The binder covered a glycine-rich surface of short strands and adjoining loops on the target, a DUF3060 domain-containing protein from Actinomycetes. Glycine has no side chain, so such a surface leaves backbone open to packing and hydrogen bonding. All structures and binding effects described here were computed, and none was measured.

Target sequence: MRAHRFFALAALAVIALAGCGSNDKQASPSTSSTTGTSGAQLEVGNTINYGSFGTTTELDCGDGKSLNVGGSNNTLTVTGTCSTVSIGGADNKITFDKIDKRLNIVGLNNTITYKDGDPQVENLGNNNTVNKG

Starting minibinder, 69 residues: NKEDKSLKEKIRSLRKMIKGLSEHLKTWEKNLKIAKKKGESEDVVRHIQIVVQLDKDMIREMREFIAAN

Computed backbone of the complex, before any changes:
Amino acid sequence: MRAHRFFALAALAVIALAGCGSNDKQASPSTSSTTGTSGAQLEVGNTINYGSFGTTTELDCGDGKSLNVGGSNNTLTVTGTCSTVSIGGADNKITFDKIDKRLNIVGLNNTITYKDGDPQVENLGNNNTVNKG
Amino acid sequence: NKEDKSLKEKIRSLRKMIKGLSEHLKTWEKNLKIAKKKGESEDVVRHIQIVVQLDKDMIREMREFIAAN
Repeated sequence: MRAHRFFALAALAVIALAGCGSNDKQASPSTSSTTGTSGAQLEVGNTINYGSFGTTTELDCGDGKSLNVGGSNNTLTVTGTCSTVSIGGADNKITFDKIDKRLNIVGLNNTITYKDGDPQVENLGNNNTVNKG
Repeated sequence: NKEDKSLKEKIRSLRKMIKGLSEHLKTWEKNLKIAKKKGESEDVVRHIQIVVQLDKDMIREMREFIAAN
């Protein structure tokens, strides 16, 4: 005796899953990728959220934005004054002009340098390096 | 026992990392919901999904190590 009948009824009711789906992406031309700057950059309020893998890019905190970094193997140059910075993921190398209030690092093998500022530094990960210079 | 002491230190370090990564993961899960609501491109959504998965994978590996020792 199989209970597939229950699945079929519920799954079919969610046919919206099949009907309305993919559509608006038709306009994309054949351009597949952009090397060196591809990644998710999402601003939420006064916070920049950057998540990518293997990118080299420049970010700008301007006058006191906060920054959250995720992903791995990114090389980032961050200009302006960042208020609060949170770094996760692995093998990221990030250089900041100035961090004003707080620098939190979680994750593995991240290398952080900031040229100016006297933030509270909290290093909760492993093998992360923080240099002022 | 030198190996026991080193293992205990590694486990303590892993628990600390799991705590930090769990909070980082929560932030990026929220970013994923926000990106979808804002109608961000599929590329942006996909990159955020991969960030979330990286955090989950790191946490899982660390928890498995702790459970095995």

The binder lay on this surface as two helices. In the first, H24, W28 and N31 met the region around target G88, G70 and N49. In the second, V51, L54 and M58 covered target G51, G71 and G89. Each round was compared with the parent sequence, meaning the best design up to that point.

Round 1 tested W28L, which was predicted to weaken binding. Binder W28 had rested on target N49, Y50, G51, V69 and G70, whereas the leucine variant could not be placed reliably. A flat ring probably suited this exposed backbone better than a small, branched side chain.

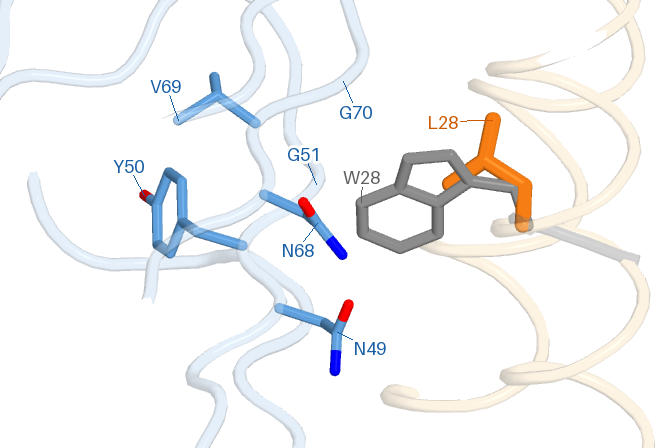
W28L overlaid on the parent pose near target Y50, G51 and G70, with the old side chain in gray, the new one in orange and target residues in blue. Throughout, dashed lines are the polar contacts of just the one model drawn; some don't hold up in repeat predictions, and the text doesn't count them.

With K16N/N31R in round 2, the modelled interface deteriorated. In the first helix, K16 had only grazed target L124, while N31 had packed against target L42 and hydrogen-bonded to N49. No dependable pose emerged. Replacing the compact asparagine with a long arginine seemed the likelier cause, although the changes were not separated.

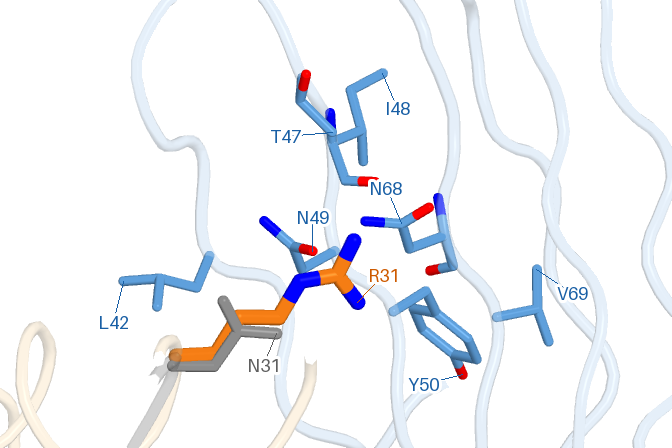
N31R overlaid on the parent pose near target L42, N49 and N68.

Round 3 introduced H47N/M58I, a pair predicted to be harmless. In the second helix, asparagine kept the histidine's contacts with target G39 and A40, while isoleucine lost target G89 and scarcely reached L108. The thinner packing carried no evident cost, but without a gain the parent sequence was retained.

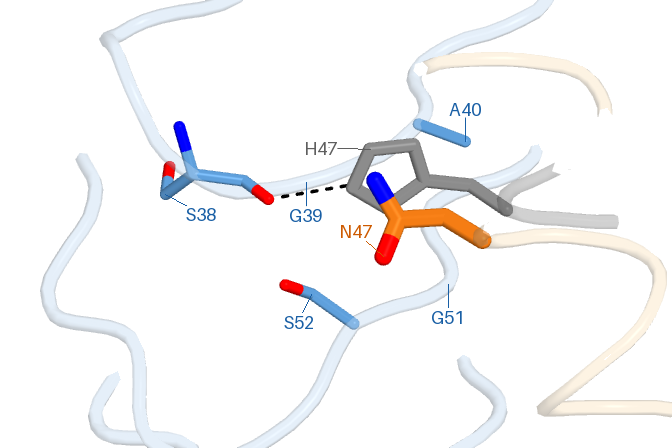
H47N beside target S38, G39 and A40.

Predicted affinity fell with V51H in round 4. The valine had fitted between the binder's second helix and target G51, F53 and G70, and the variant had no convincing bound arrangement. A larger, more polar ring may have been hard to accommodate so close to the target backbone.

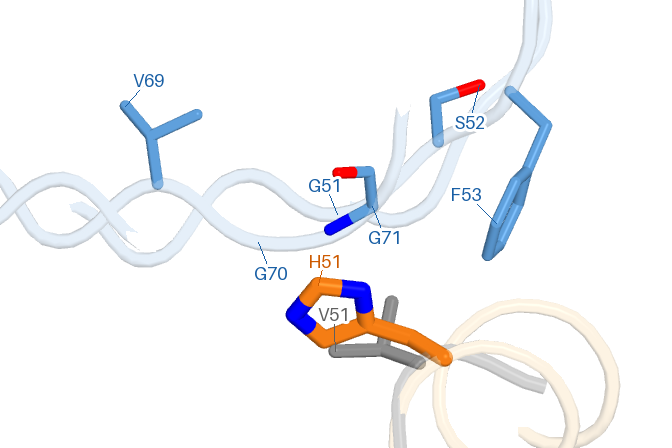
V51H overlaid on the parent pose near target G51, F53 and G70.

In round 5, H24Q/E42K was predicted to be tolerated. Binder H24 had hydrogen-bonded to the backbone of target V69 and G88 and packed against G88 and V106; glutamine kept only the packing on G88. Binder position 42 made no lasting contact in either form. The contacts did not explain why losing the hydrogen bonds cost so little, and the pair was not adopted.

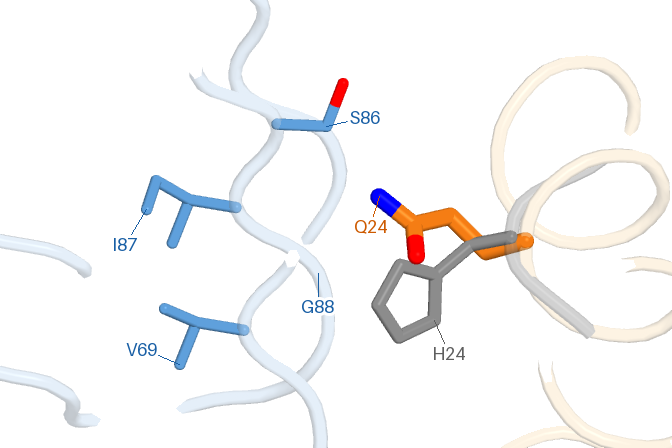
H24Q near target V69 and G88, with the parent overlaid on the new pose.

L21Q, in round 6, left predicted affinity about the same. This first-helix position exchanged hydrophobic contact with target V106 for a hydrogen bond to the backbone of target G107. One interaction plausibly compensated for the other, and the parent sequence kept its leucine.

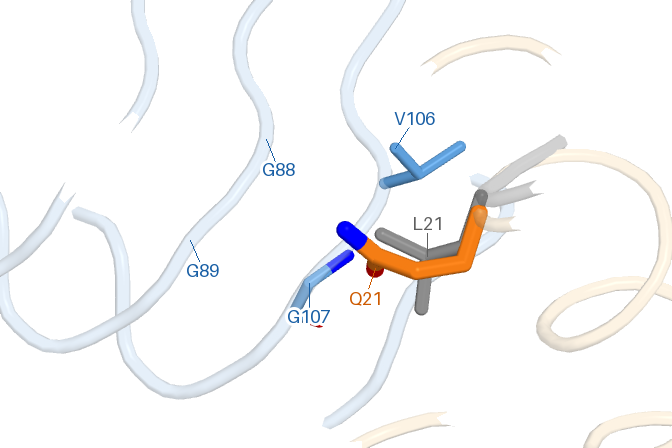
L21Q near target V106 and G107, with the parent overlaid on the new pose.

Round 7 tested K2F, and the modelled interface improved greatly. The lysine, in the binder's N-terminal loop, had made no steady contact. Phenylalanine settled against A3 and F7 in the target's helical N-terminal region and against target N126, while binder L14 gained contact with target F6. The ring appeared to extend the interface onto a hydrophobic patch poorly suited to a charged lysine. This variant became the parent sequence.

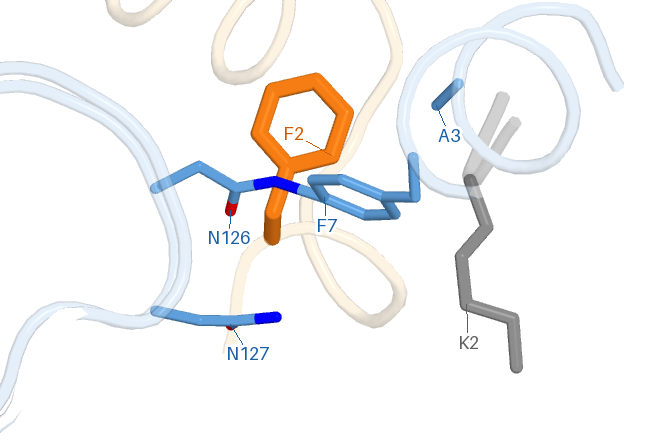
K2F near target A3, F7, N126 and N127, with the parent overlaid on the new pose.

K38R/D43E, in round 8, was predicted to be helpful. At the end of the first helix, arginine preserved the lysine's hydrogen bond to the backbone of target E43. The binder's own residue 43 had no stable contact before or after, but binder A35 newly packed against target L42. The helix end may have seated more closely, though neither change could be credited alone. Both were carried forward.

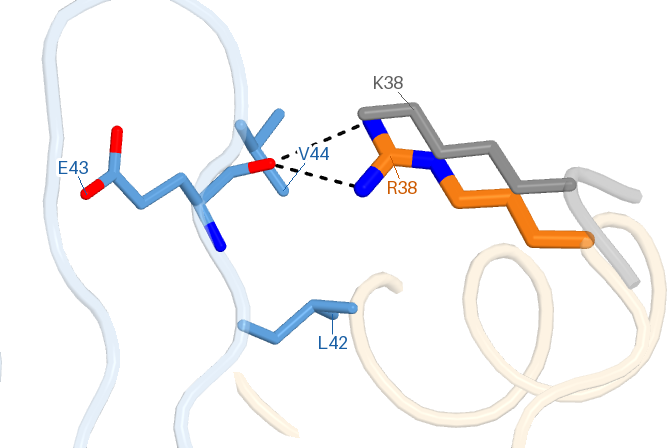
K38R beside target L42, E43 and V44.

Round 9 introduced N31W, which was predicted to be severely damaging. Binder N31 had lain against target L42 and N49, hydrogen-bonding to the latter, and the tryptophan variant found no reliable pose. Together with the earlier arginine variant, this suggested a site with room for a small polar group and little more.

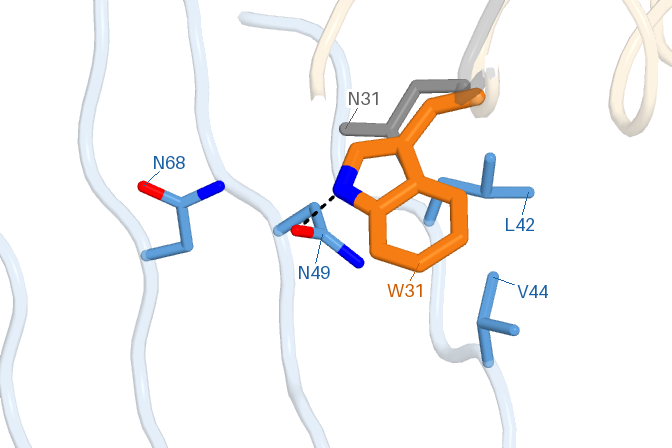
N31W near target L42, V44, N49 and N68.

Predicted affinity rose with I50L in round 10. In the parent sequence, this second-helix isoleucine touched target A16, L17 and F53; leucine kept L17 and F53. Elsewhere, binder F2 and F65 both gained contact with target F6. Moving the side-chain branch away from the backbone may have let the binder settle better against the target's helical region. The change was kept.

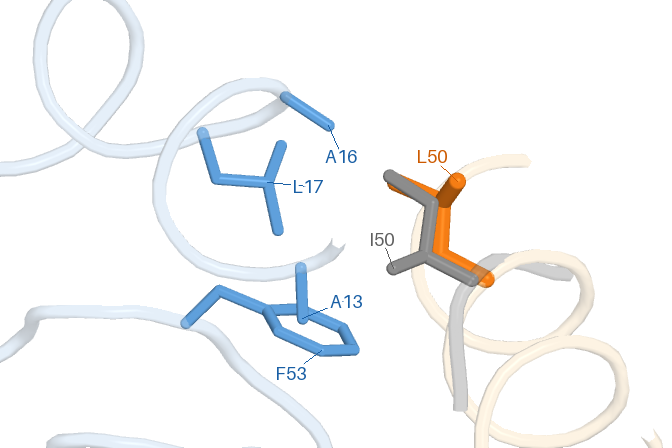
I50L among target A13, A16, L17 and F53.

Round 11 applied W28L to the updated parent sequence, and the modelled interface deteriorated sharply. The tryptophan had still spanned target N49 to G51, V69 and G70, and leucine again yielded no trustworthy placement. The contacts acquired elsewhere evidently could not make up for the ring.

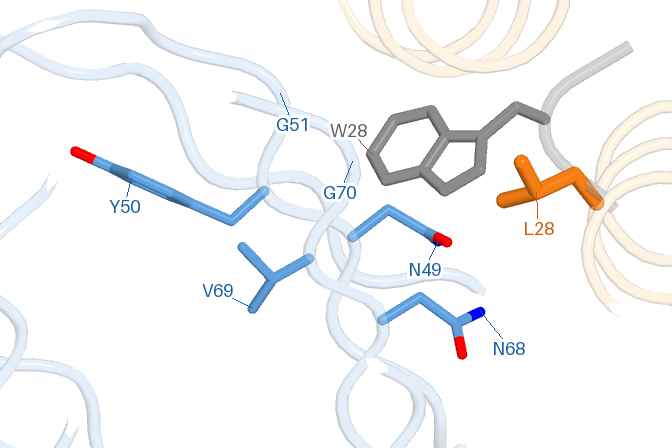
W28L near target N49, Y50, G51, V69 and G70.

In round 12, W28P/D57Y was predicted to be very harmful. Binder W28 had covered the same strand surface, whereas D57, in the second helix, had only brushed target L9 and L12. The variant could not be positioned with confidence. Proline both removes the ring and tends to disrupt a helix, making it the likelier cause, but a contribution from the tyrosine could not be excluded.

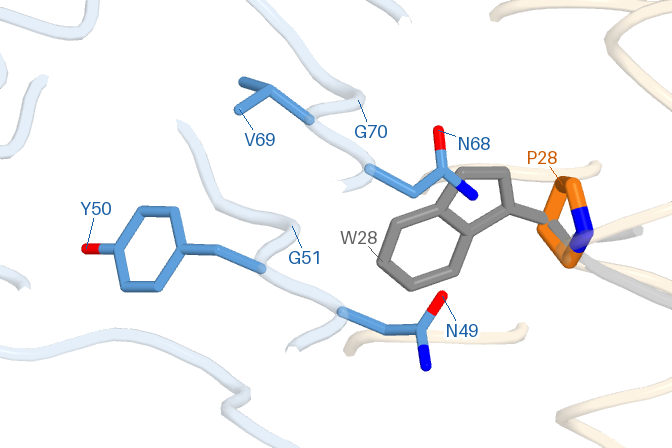
W28P near target Y50, G51, N68 and V69.

E43R, in round 13, was predicted to be neutral. The binder's glutamate, early in the second helix, had made marginal contact with target S38, and arginine instead hydrogen-bonded to the backbone of target G39. A bond at the rim of an interface competes with water, which may explain the lack of benefit. The glutamate stayed.

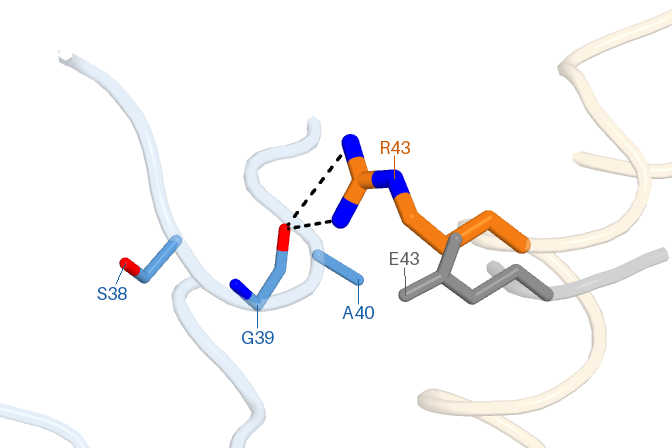
Binder change E43R beside target S38, G39 and A40.

Round 14 tested M62A, which was predicted to strengthen binding. This second-helix methionine had no persistent target contact, and alanine only just reached target F6. Elsewhere, hydrogen bonds appeared between the backbone of binder F2 and target N127, between binder S13 and target N126, and between the backbones of binder M17 and target L124, while binder L54 lost contact with target F53. The benefit was probably indirect, with reduced bulk allowing a closer fit to the target's C-terminal loop. M62A entered the parent sequence.

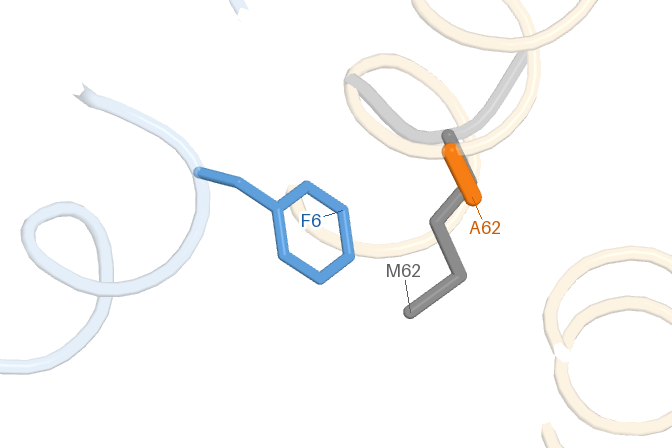
M62A beside target F6.

With W28F in round 15, predicted affinity was essentially unchanged. Phenylalanine retained target Y50, N68 and V69 but gave up N49, G51 and G70. A smaller aromatic ring thus appeared sufficient, implying that a flat face mattered more than the full reach of tryptophan. The parent sequence was left as it was.

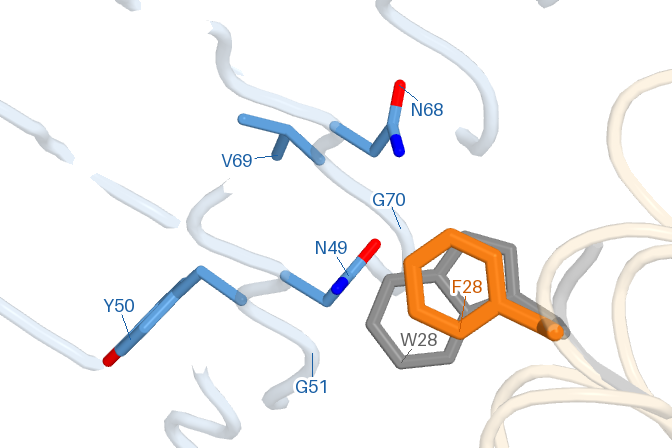
W28F near target Y50, N68 and V69.

Round 16 returned to W28L, and predicted affinity fell steeply. Binder W28 had covered target N49 to G51 and N68 to G70, and the leucine variant once more lacked a credible pose. Since phenylalanine had been tolerated in the same background, hydrophobicity alone seemed insufficient here.

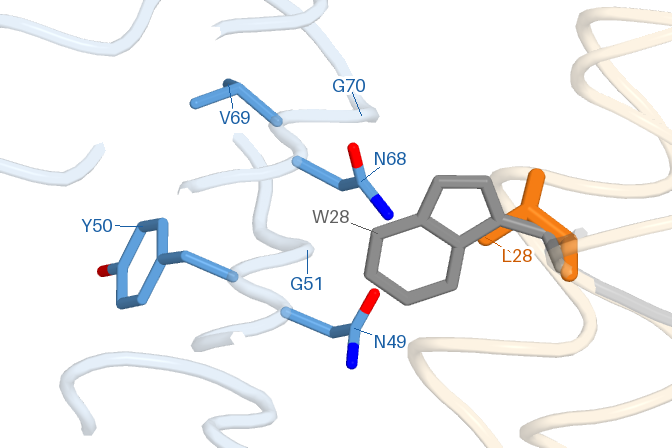
W28L overlaid on the parent pose near target N49 to G51 and N68 to G70.

The best design overall carried K2F/K38R/D43E/I50L/M62A. Its interface was modelled with confidence, and its predicted binding was far better than that of the starting design.

Final sequence: NFEDKSLKEKIRSLRKMIKGLSEHLKTWEKNLKIAKKRGESEEVVRHIQLVVQLDKDMIREAREFIAAN

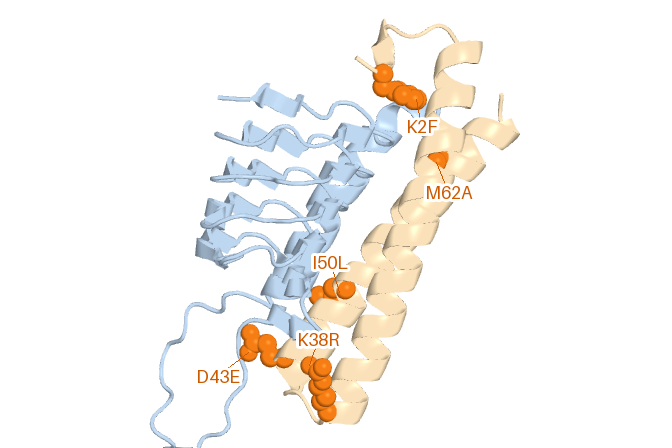
The final complex, with the target in pale blue, the binder in pale orange and the side chains of K2F/K38R/D43E/I50L/M62A as orange spheres.

Taken together, the predictions favored a binder that met the target's glycine-rich strands with an aromatic ring at position 28, either tryptophan or phenylalanine, flanked by a small polar asparagine at 31 and a compact valine at 51. They also favored reaching the target's N-terminal helical region and C-terminal loop, chiefly through phenylalanine at binder position 2, with further help from leucine at 50 and a small alanine at 62. Binder R38 and E43 were favored as a pair, while positions 21, 24, 42, 47 and 58 accepted the substitutions tried without gain. The predictions argued against leucine at 28, tryptophan at 31 and histidine at 51, and, less certainly because they came in paired changes, against proline at 28 and arginine at 31.